# Nanobody mutations at an interface with rhamnose mutarotase

The target is a eukaryotic rhamnose mutarotase.

Target sequence: MAPKRVCQIIRIKPDRLDEYVHLHANAWPGVLETLEQAHFKNYTIHHYAENNLLIAHFTYVGDDWEGDCQKIAENEETRRWWALTDGMQESLVEGATGSGGEKGWWVDLPEVFHFEGSR

Starting nanobody (VHH), numbered sequentially along the chain: QVQLQESGGGLVQPGGSLRLSCAASGDFDSLFFMGWYRQSPGKQRELVATISKKGHIDHVYSVKGRFTISRENAKNAWYLQMNSLKPEDTGVYYCHAIPDTFTESWGQGTQVTVSS

Backbone model:
Amino acid sequence: MAPKRVCQIIRIKPDRLDEYVHLHANAWPGVLETLEQAHFKNYTIHHYAENNLLIAHFTYVGDDWEGDCQKIAENEETRRWWALTDGMQESLVEGATGSGGEKGWWVDLPEVFHFEGSR
Amino acid sequence: QVQLQESGGGLVQPGGSLRLSCAASGDFDSLFFMGWYRQSPGKQRELVATISKKGHIDHVYSVKGRFTISRENAKNAWYLQMNSLKPEDTGVYYCHAIPDTFTESWGQGTQVTVSS
Repeated sequence: MAPKRVCQIIRIKPDRLDEYVHLHANAWPGVLETLEQAHFKNYTIHHYAENNLLIAHFTYVGDDWEGDCQKIAENEETRRWWALTDGMQESLVEGATGSGGEKGWWVDLPEVFHFEGSR
Repeated sequence: QVQLQESGGGLVQPGGSLRLSCAASGDFDSLFFMGWYRQSPGKQRELVATISKKGHIDHVYSVKGRFTISRENAKNAWYLQMNSLKPEDTGVYYCHAIPDTFTESWGQGTQVTVSS
């Protein structure tokens, strides 16, 4: 299977940014293990302060995207993590209720260019 | 490390009120988040309300406007005031705390039953 490159955006509440950064500097081991077991690689989150955007990027190298995402969503430690981070964010998805909701939470962005490079 | 103890659970009629208390012993000043979770039979624990060290409050949508979390630093405690209780609020309520470094602390749980 070819790797799936994912890029997602959401807004951060600016008065919650420090708590968000602190939480990620002390990311919970079970949350990280859940991402590892879901075949997520090179997971980064960048912050663009002018628009209060968080930009997440990672590569998925598994072969069952929907199944792996479902396993993430069923993990109890991940759900406790989401309960905190959801309160710090504002979704750009109309009618969204949180990371575990049916409408989603982060907005997926289409890829418009990729260059793998030879090195 | 902190140890947590809940009190204030019980049986109440629909529309009634209860106030839960969580007393923390140990390093209260290290706590980054303080909160309440609940567990209905056959379900996972779900967040009810949380208050951060800076005072930011979040509630799950189903309790917003009915439940209020507050804290009292002088007593090393935080509270959940539950008003307009409904049968779907029935469950075991746990206080929960996260210090500056990750080590979750949980109370033992207190039963809340809302029934005619």

All structures here are predictions, and the binding outcomes come from scoring them, not from measurement.

## The CDR loops and the target helices

The first mutant combines H56L, D58Y and D100E. In CDR2, H56 rests against target R16 and hydrogen-bonds to target E19, while D58 forms a salt bridge with that same arginine. In CDR3, D100 makes a backbone hydrogen bond to target H22. The set is predicted to be highly damaging, and the complex cannot be modelled reliably. Removing two polar partners of a charged helix is a plausible cause.

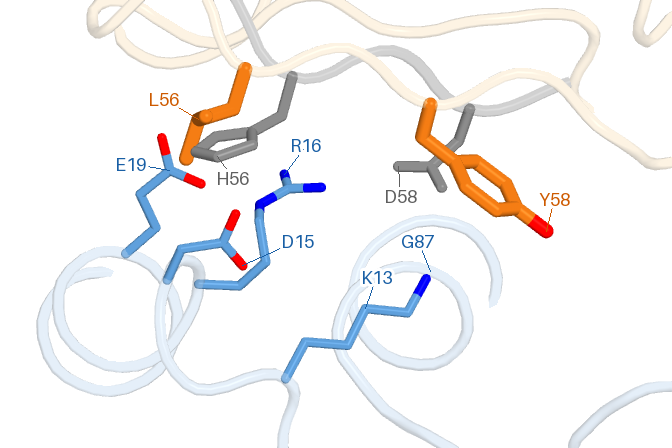
H56L and D58Y near target R16 and E19, with old side chains gray, new ones orange and target residues blue. These views use one predicted model apiece and draw its polar contacts as dashes; only those that persist from model to model count as bonds in the text.

Also made from the starting sequence, F33Y and E104N alter a CDR1 ring touching target L84 and M88, and a CDR3 acid that pairs with target R80 near the like-charged E77. This mutant is far inferior by the score and has no dependable binding geometry. A hydroxyl beside hydrophobic residues, the missing charge, or both could be responsible.

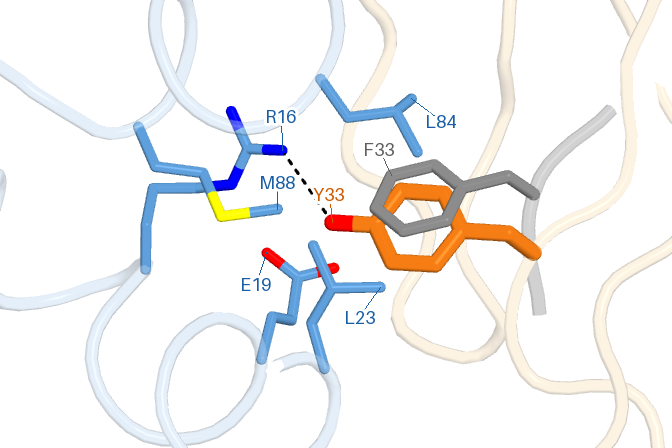
F33Y beside target E19, L84 and M88.

## CDR3 and the target loop at N26 and W28

K53R changes a CDR2 residue with no stable target contact, and F102N replaces a CDR3 ring lying against target W28 and P29. The pair is predicted to be beneficial and becomes the parent sequence. N102 contacts target N26 and hydrogen-bonds to its backbone, F33 reaches target E19, and R53 remains unengaged. A small amide may suit the loop's exposed backbone, although the two mutations are not separated here.

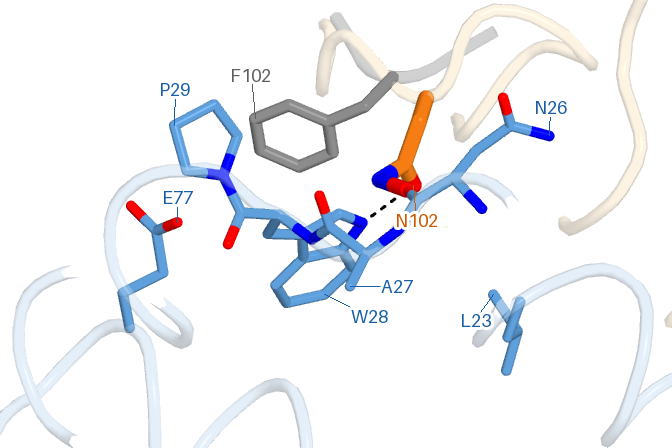
F102N next to target N26, W28 and P29.

T101E and T103R add charges at positions without persistent contacts, while N102F exchanges the amide bonded to target N26 for the original ring. The combination is predicted to be neutral, so the parent sequence is retained. F102 meets target W28, P29 and E77, E101 grazes target N26, and R103 finds no partner. The ring's contacts may offset the lost hydrogen bond in this setting.

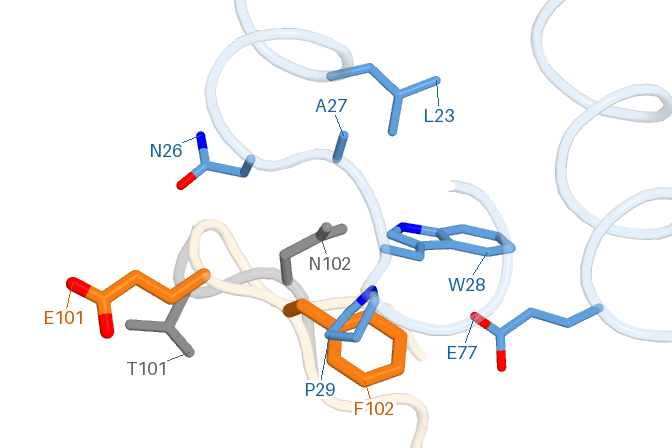
N102F and T101E near target N26, W28, P29 and E77.

The next mutant carries F32Y, at a CDR1 ring touching target E19 and H22, and D100E, at an acid also touching that histidine. Both together are predicted to be tolerated, without displacing the parent sequence. Y32 keeps the same neighbours, and E100 makes a backbone hydrogen bond to target H22. These conservative changes appear to leave the local fit intact.

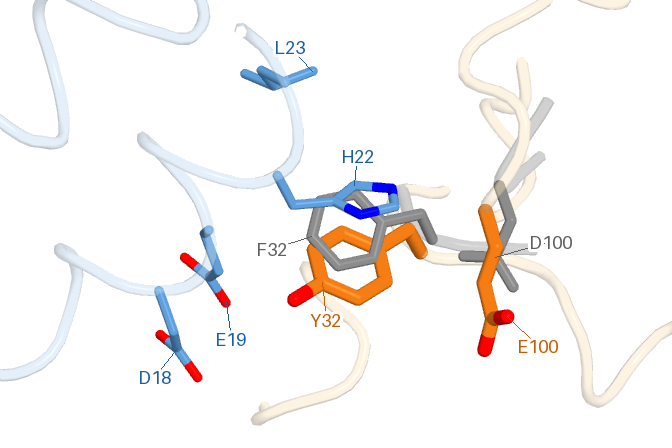
F32Y and D100E beside target E19 and H22.

S52R replaces the CDR2 serine that hydrogen-bonds to target E19, and I98N replaces an aliphatic residue against target W28. The predicted effect is strongly deleterious, with no trustworthy placement of the nanobody. Arginine may be too bulky despite its complementary charge, and asparagine offers the tryptophan little hydrophobic surface.

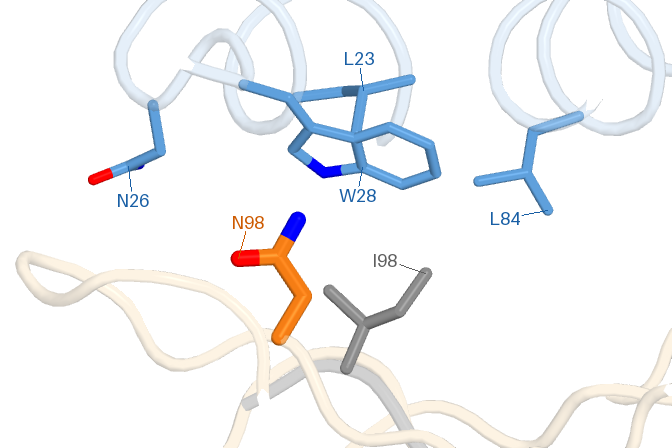
I98N near target W28 and L84.

I98Q alone puts a longer amide at the same contact with target W28. By the score, it is greatly inferior to the parent sequence. Q98 touches and hydrogen-bonds to the tryptophan, but N102 loses its bond to the target N26 backbone, F33 leaves target L84, and E104 leaves target W28. Despite some new contacts nearby, a polar group here seems to unsettle the surrounding fit.

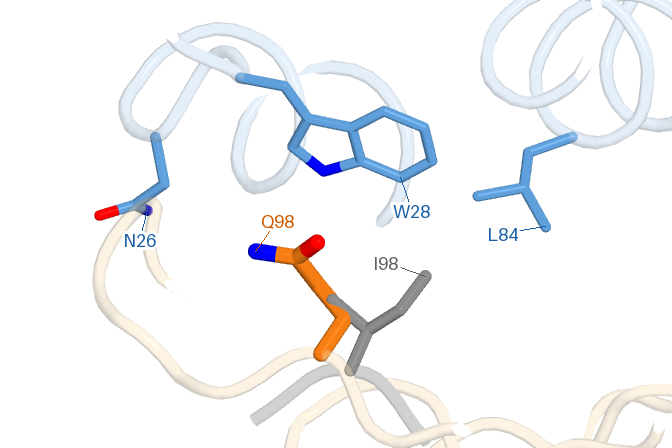
I98Q among target N26, W28 and L84.

T101D introduces an acid at a CDR3 position that has no consistent target contact. It is predicted to be advantageous and is carried forward with K53R and F102N. D101 only brushes target N26, while framework R45 gains a backbone hydrogen bond to target E76. The local contacts do not explain the gain, which could reflect a change in loop conformation.

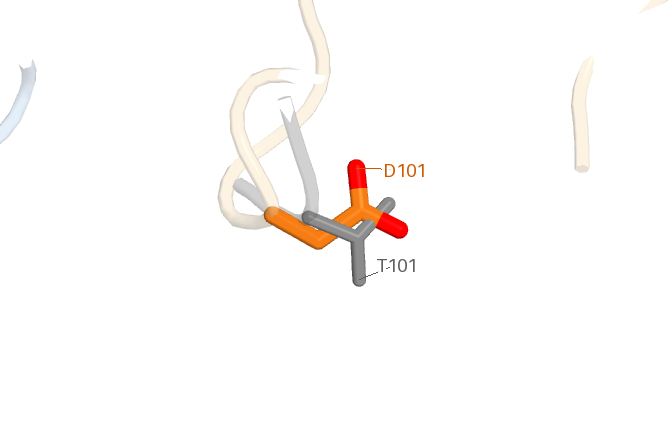
T101D, with no target residue close enough to be drawn.

T50L enlarges a CDR2 residue in marginal contact with target L84, and I98V shortens the side chain against target W28. The score is essentially unchanged, and neither mutation is adopted at this step. L50 now sits against the target leucine and V98 keeps the tryptophan contact, but the F33 contact with target E19 and the R45 bond disappear. The gains and losses may cancel.

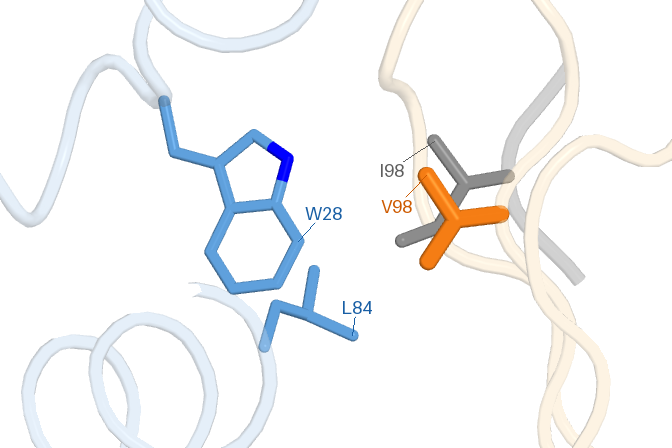
I98V near target W28 and L84.

## CDR2, CDR3 and the target segment from R16 to W28

S52T adds a methyl group to the hydrogen-bonding partner of target E19, and it is paired with N102F. In the current parent sequence, N102 is extensively engaged, bonding to the backbones of target H22, L23 and N26, to the H22 side chain, and through its own backbone to target W28. The mutant is predicted to be severely damaging. T52 preserves its bond, whereas F102 touches those four residues without hydrogen-bonding to them. Asparagine may matter more now that it supports a wider network.

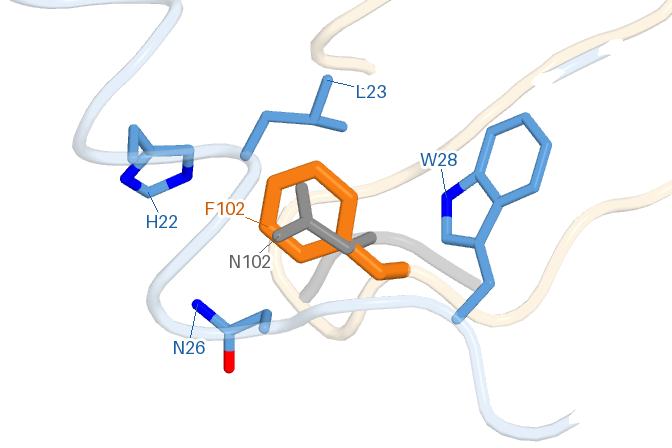
N102F among target H22, L23, N26 and W28.

F33Y returns, this time with D58E. In the parent sequence, F33 contacts target E19, L23, L84 and M88, and D58 pairs with target R16. The result is inferior by the score and is not kept. E58 maintains the salt bridge and reaches target G87. Y33 hydrogen-bonds to target E19 and still touches M88, but loses both leucines, suggesting a poor exchange of hydrophobic contact for a polar bond.

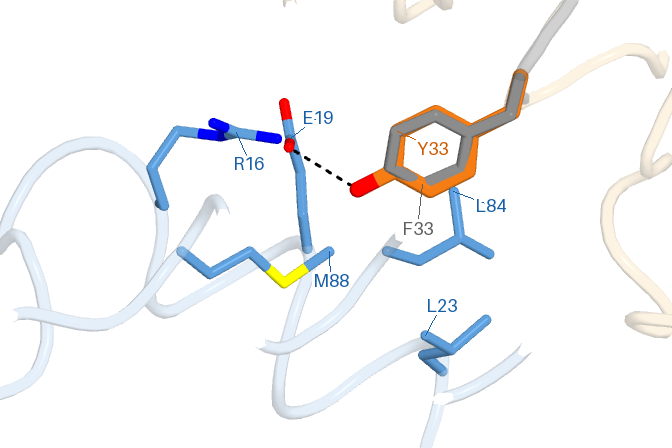
F33Y among target E19, L23, L84 and M88.

Another mutant combines S52T, at the bond to target E19, with I57T, at a position lacking steady contacts, and N102F, at the hydrogen-bond network. A large deleterious effect is predicted. T52 again holds its bond and T57 stays unengaged, while F102 touches only target N26 and W28. Framework Q44 and R45 also lose bonds to target E74 and E76, respectively. The missing amide is a likely contributor.

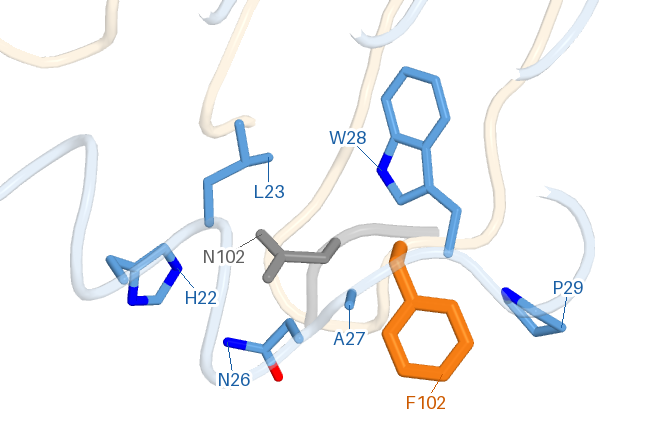
N102F near target H22, N26 and W28.

I98V, P99D and D100L alter consecutive CDR3 residues. I98 lies against target W28, P99 has no lasting contact, and D100 touches target H22 and bonds to it through the backbone. This mutant is superior by the score and becomes the parent sequence. V98 keeps its contact, D99 has no partner, and L100 retains the backbone bond, which needs no acidic side chain. F32 gains target L23 and D101 gains a backbone bond to target N26, although N102 loses its bond to the H22 side chain. The loop may seat better, but no single mutation can be credited.

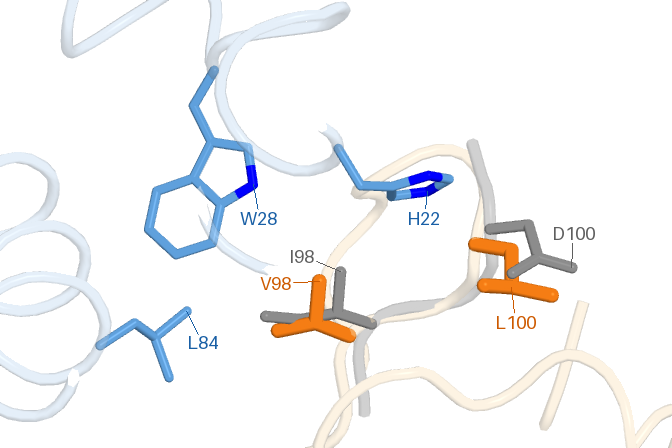
I98V and D100L near target H22, W28 and L84.

N102F is then made alone, replacing the amide that bonds to the backbones of target H22, L23 and N26. It is predicted to be highly deleterious. F102 touches all three and keeps the main-chain bond to target W28, but its ring cannot supply the amide's hydrogen bonds. K54 also loses its links to target D15 and D18. This isolated change supports a need for asparagine in the present CDR3.

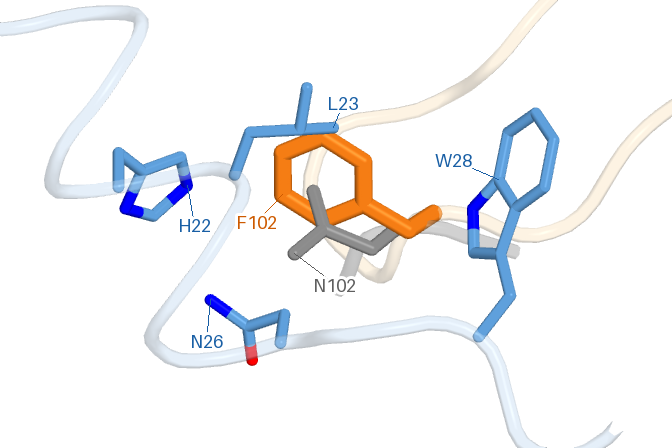
N102F against target H22, L23, N26 and W28.

## Charged contacts and the residues between them

K54A, D58T and E104Y each remove a charge. K54 pairs with target D18, bonds to the D15 backbone and touches E19. D58 pairs with target R16, while E104 pairs with target R80 and touches W28. The mutant scores far below the parent sequence, and its orientation on the target is uncertain. The combined loss of salt bridges probably outweighs any relief of repulsion from target E77.

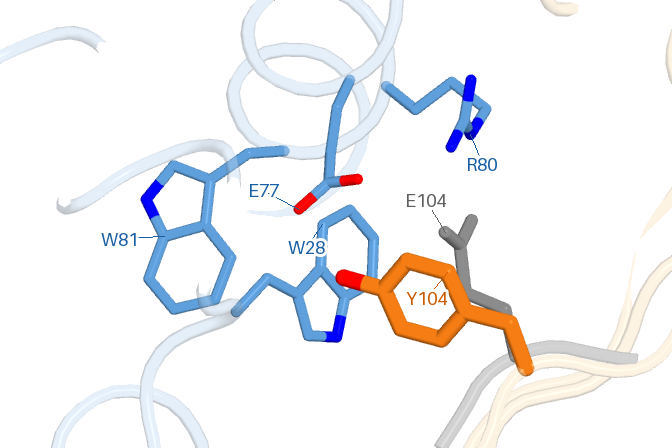
E104Y, laid onto the parent sequence's pose, near target W28, E77 and R80.

D58Q neutralizes the partner of target R16, and N102L replaces the backbone-binding amide with a hydrophobic group of similar size. Together they are predicted to be very damaging. Q58 bonds to the target G87 backbone instead, and L102 touches target L23, N26 and W81 while keeping the main-chain bond to W28. These contacts apparently cannot make up for the lost salt bridge and side-chain hydrogen bonds.

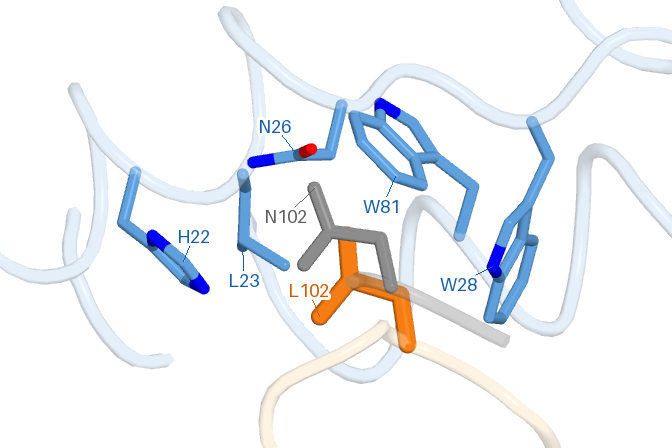
N102L among target L23, N26, W28 and W81.

F33M replaces the ring against target L84 and M88 with a flexible chain, while D58Q and E104F remove the acids facing target R16 and R80. The combination is markedly inferior by the score and yields no reliable complex. Leaving both arginines without their partners may be enough to explain this, so the effect of methionine remains unresolved.

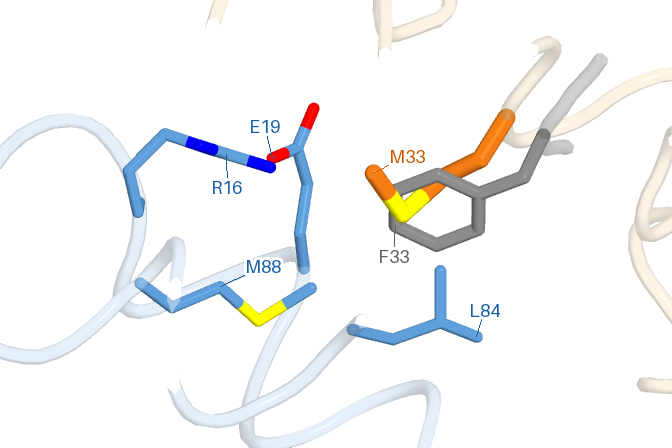
F33M near target L84 and M88.

S52E places an acid at the hydrogen bond to target E19, and N102R puts a long cation at the site bonded to target H22, L23 and N26. The prediction is strongly deleterious, with the binding mode unresolved. Charge repulsion at position 52 and crowding at position 102 are both plausible.

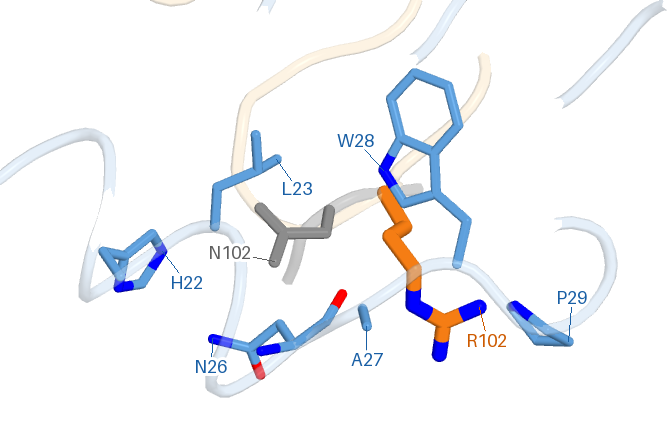
N102R near target H22, L23, N26 and W28.

F33W enlarges the ring touching target L84 and M88, and N102R again replaces the amide at the target backbone. This pair is predicted to be severely damaging, and no credible pose emerges. Either side chain may be too large for its site.

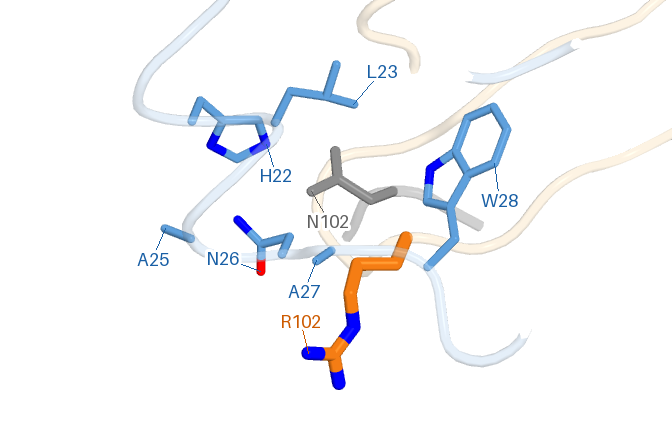
N102R beside target H22, L23, N26 and W28.

## The complete interface

The best design carries K53R, I98V, P99D, D100L, T101D and F102N. It is far superior to the starting nanobody by the score, and its interface is predicted with confidence.

Final sequence: QVQLQESGGGLVQPGGSLRLSCAASGDFDSLFFMGWYRQSPGKQRELVATISRKGHIDHVYSVKGRFTISRENAKNAWYLQMNSLKPEDTGVYYCHAVDLDNTESWGQGTQVTVSS

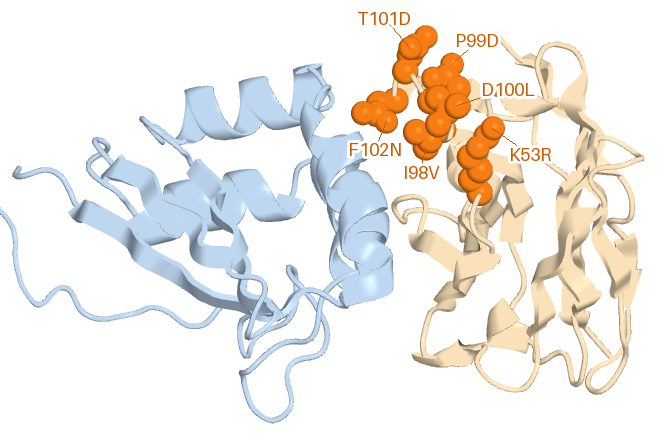
The final complex, with the target pale blue, the nanobody pale orange and side chains that differ from the start as orange spheres.

The predictions favor a compact amide at binder position 102, where asparagine bonds to the backbones of target H22, L23 and N26. Positions 100 and 101 contribute through their own backbones, with aspartate preferred over threonine at 101. Position 98 suits valine or isoleucine against target W28, and position 33 suits phenylalanine against target L84 and M88. An aromatic residue at 32 covers target H22, while framework Y37 and W106 meet target R80 and L47 meets target A83.

Around these contacts, the models favor keeping binder K54 opposite target D18, acids at 58 and 104 opposite target R16 and R80, and serine at 52 beside target E19, although this evidence comes from combined mutations. They disfavor polar amides at 98, large or charged residues at 52, loss of the salt bridges, and hydrophobic or bulky replacements at 102 once its hydrogen-bond network has formed.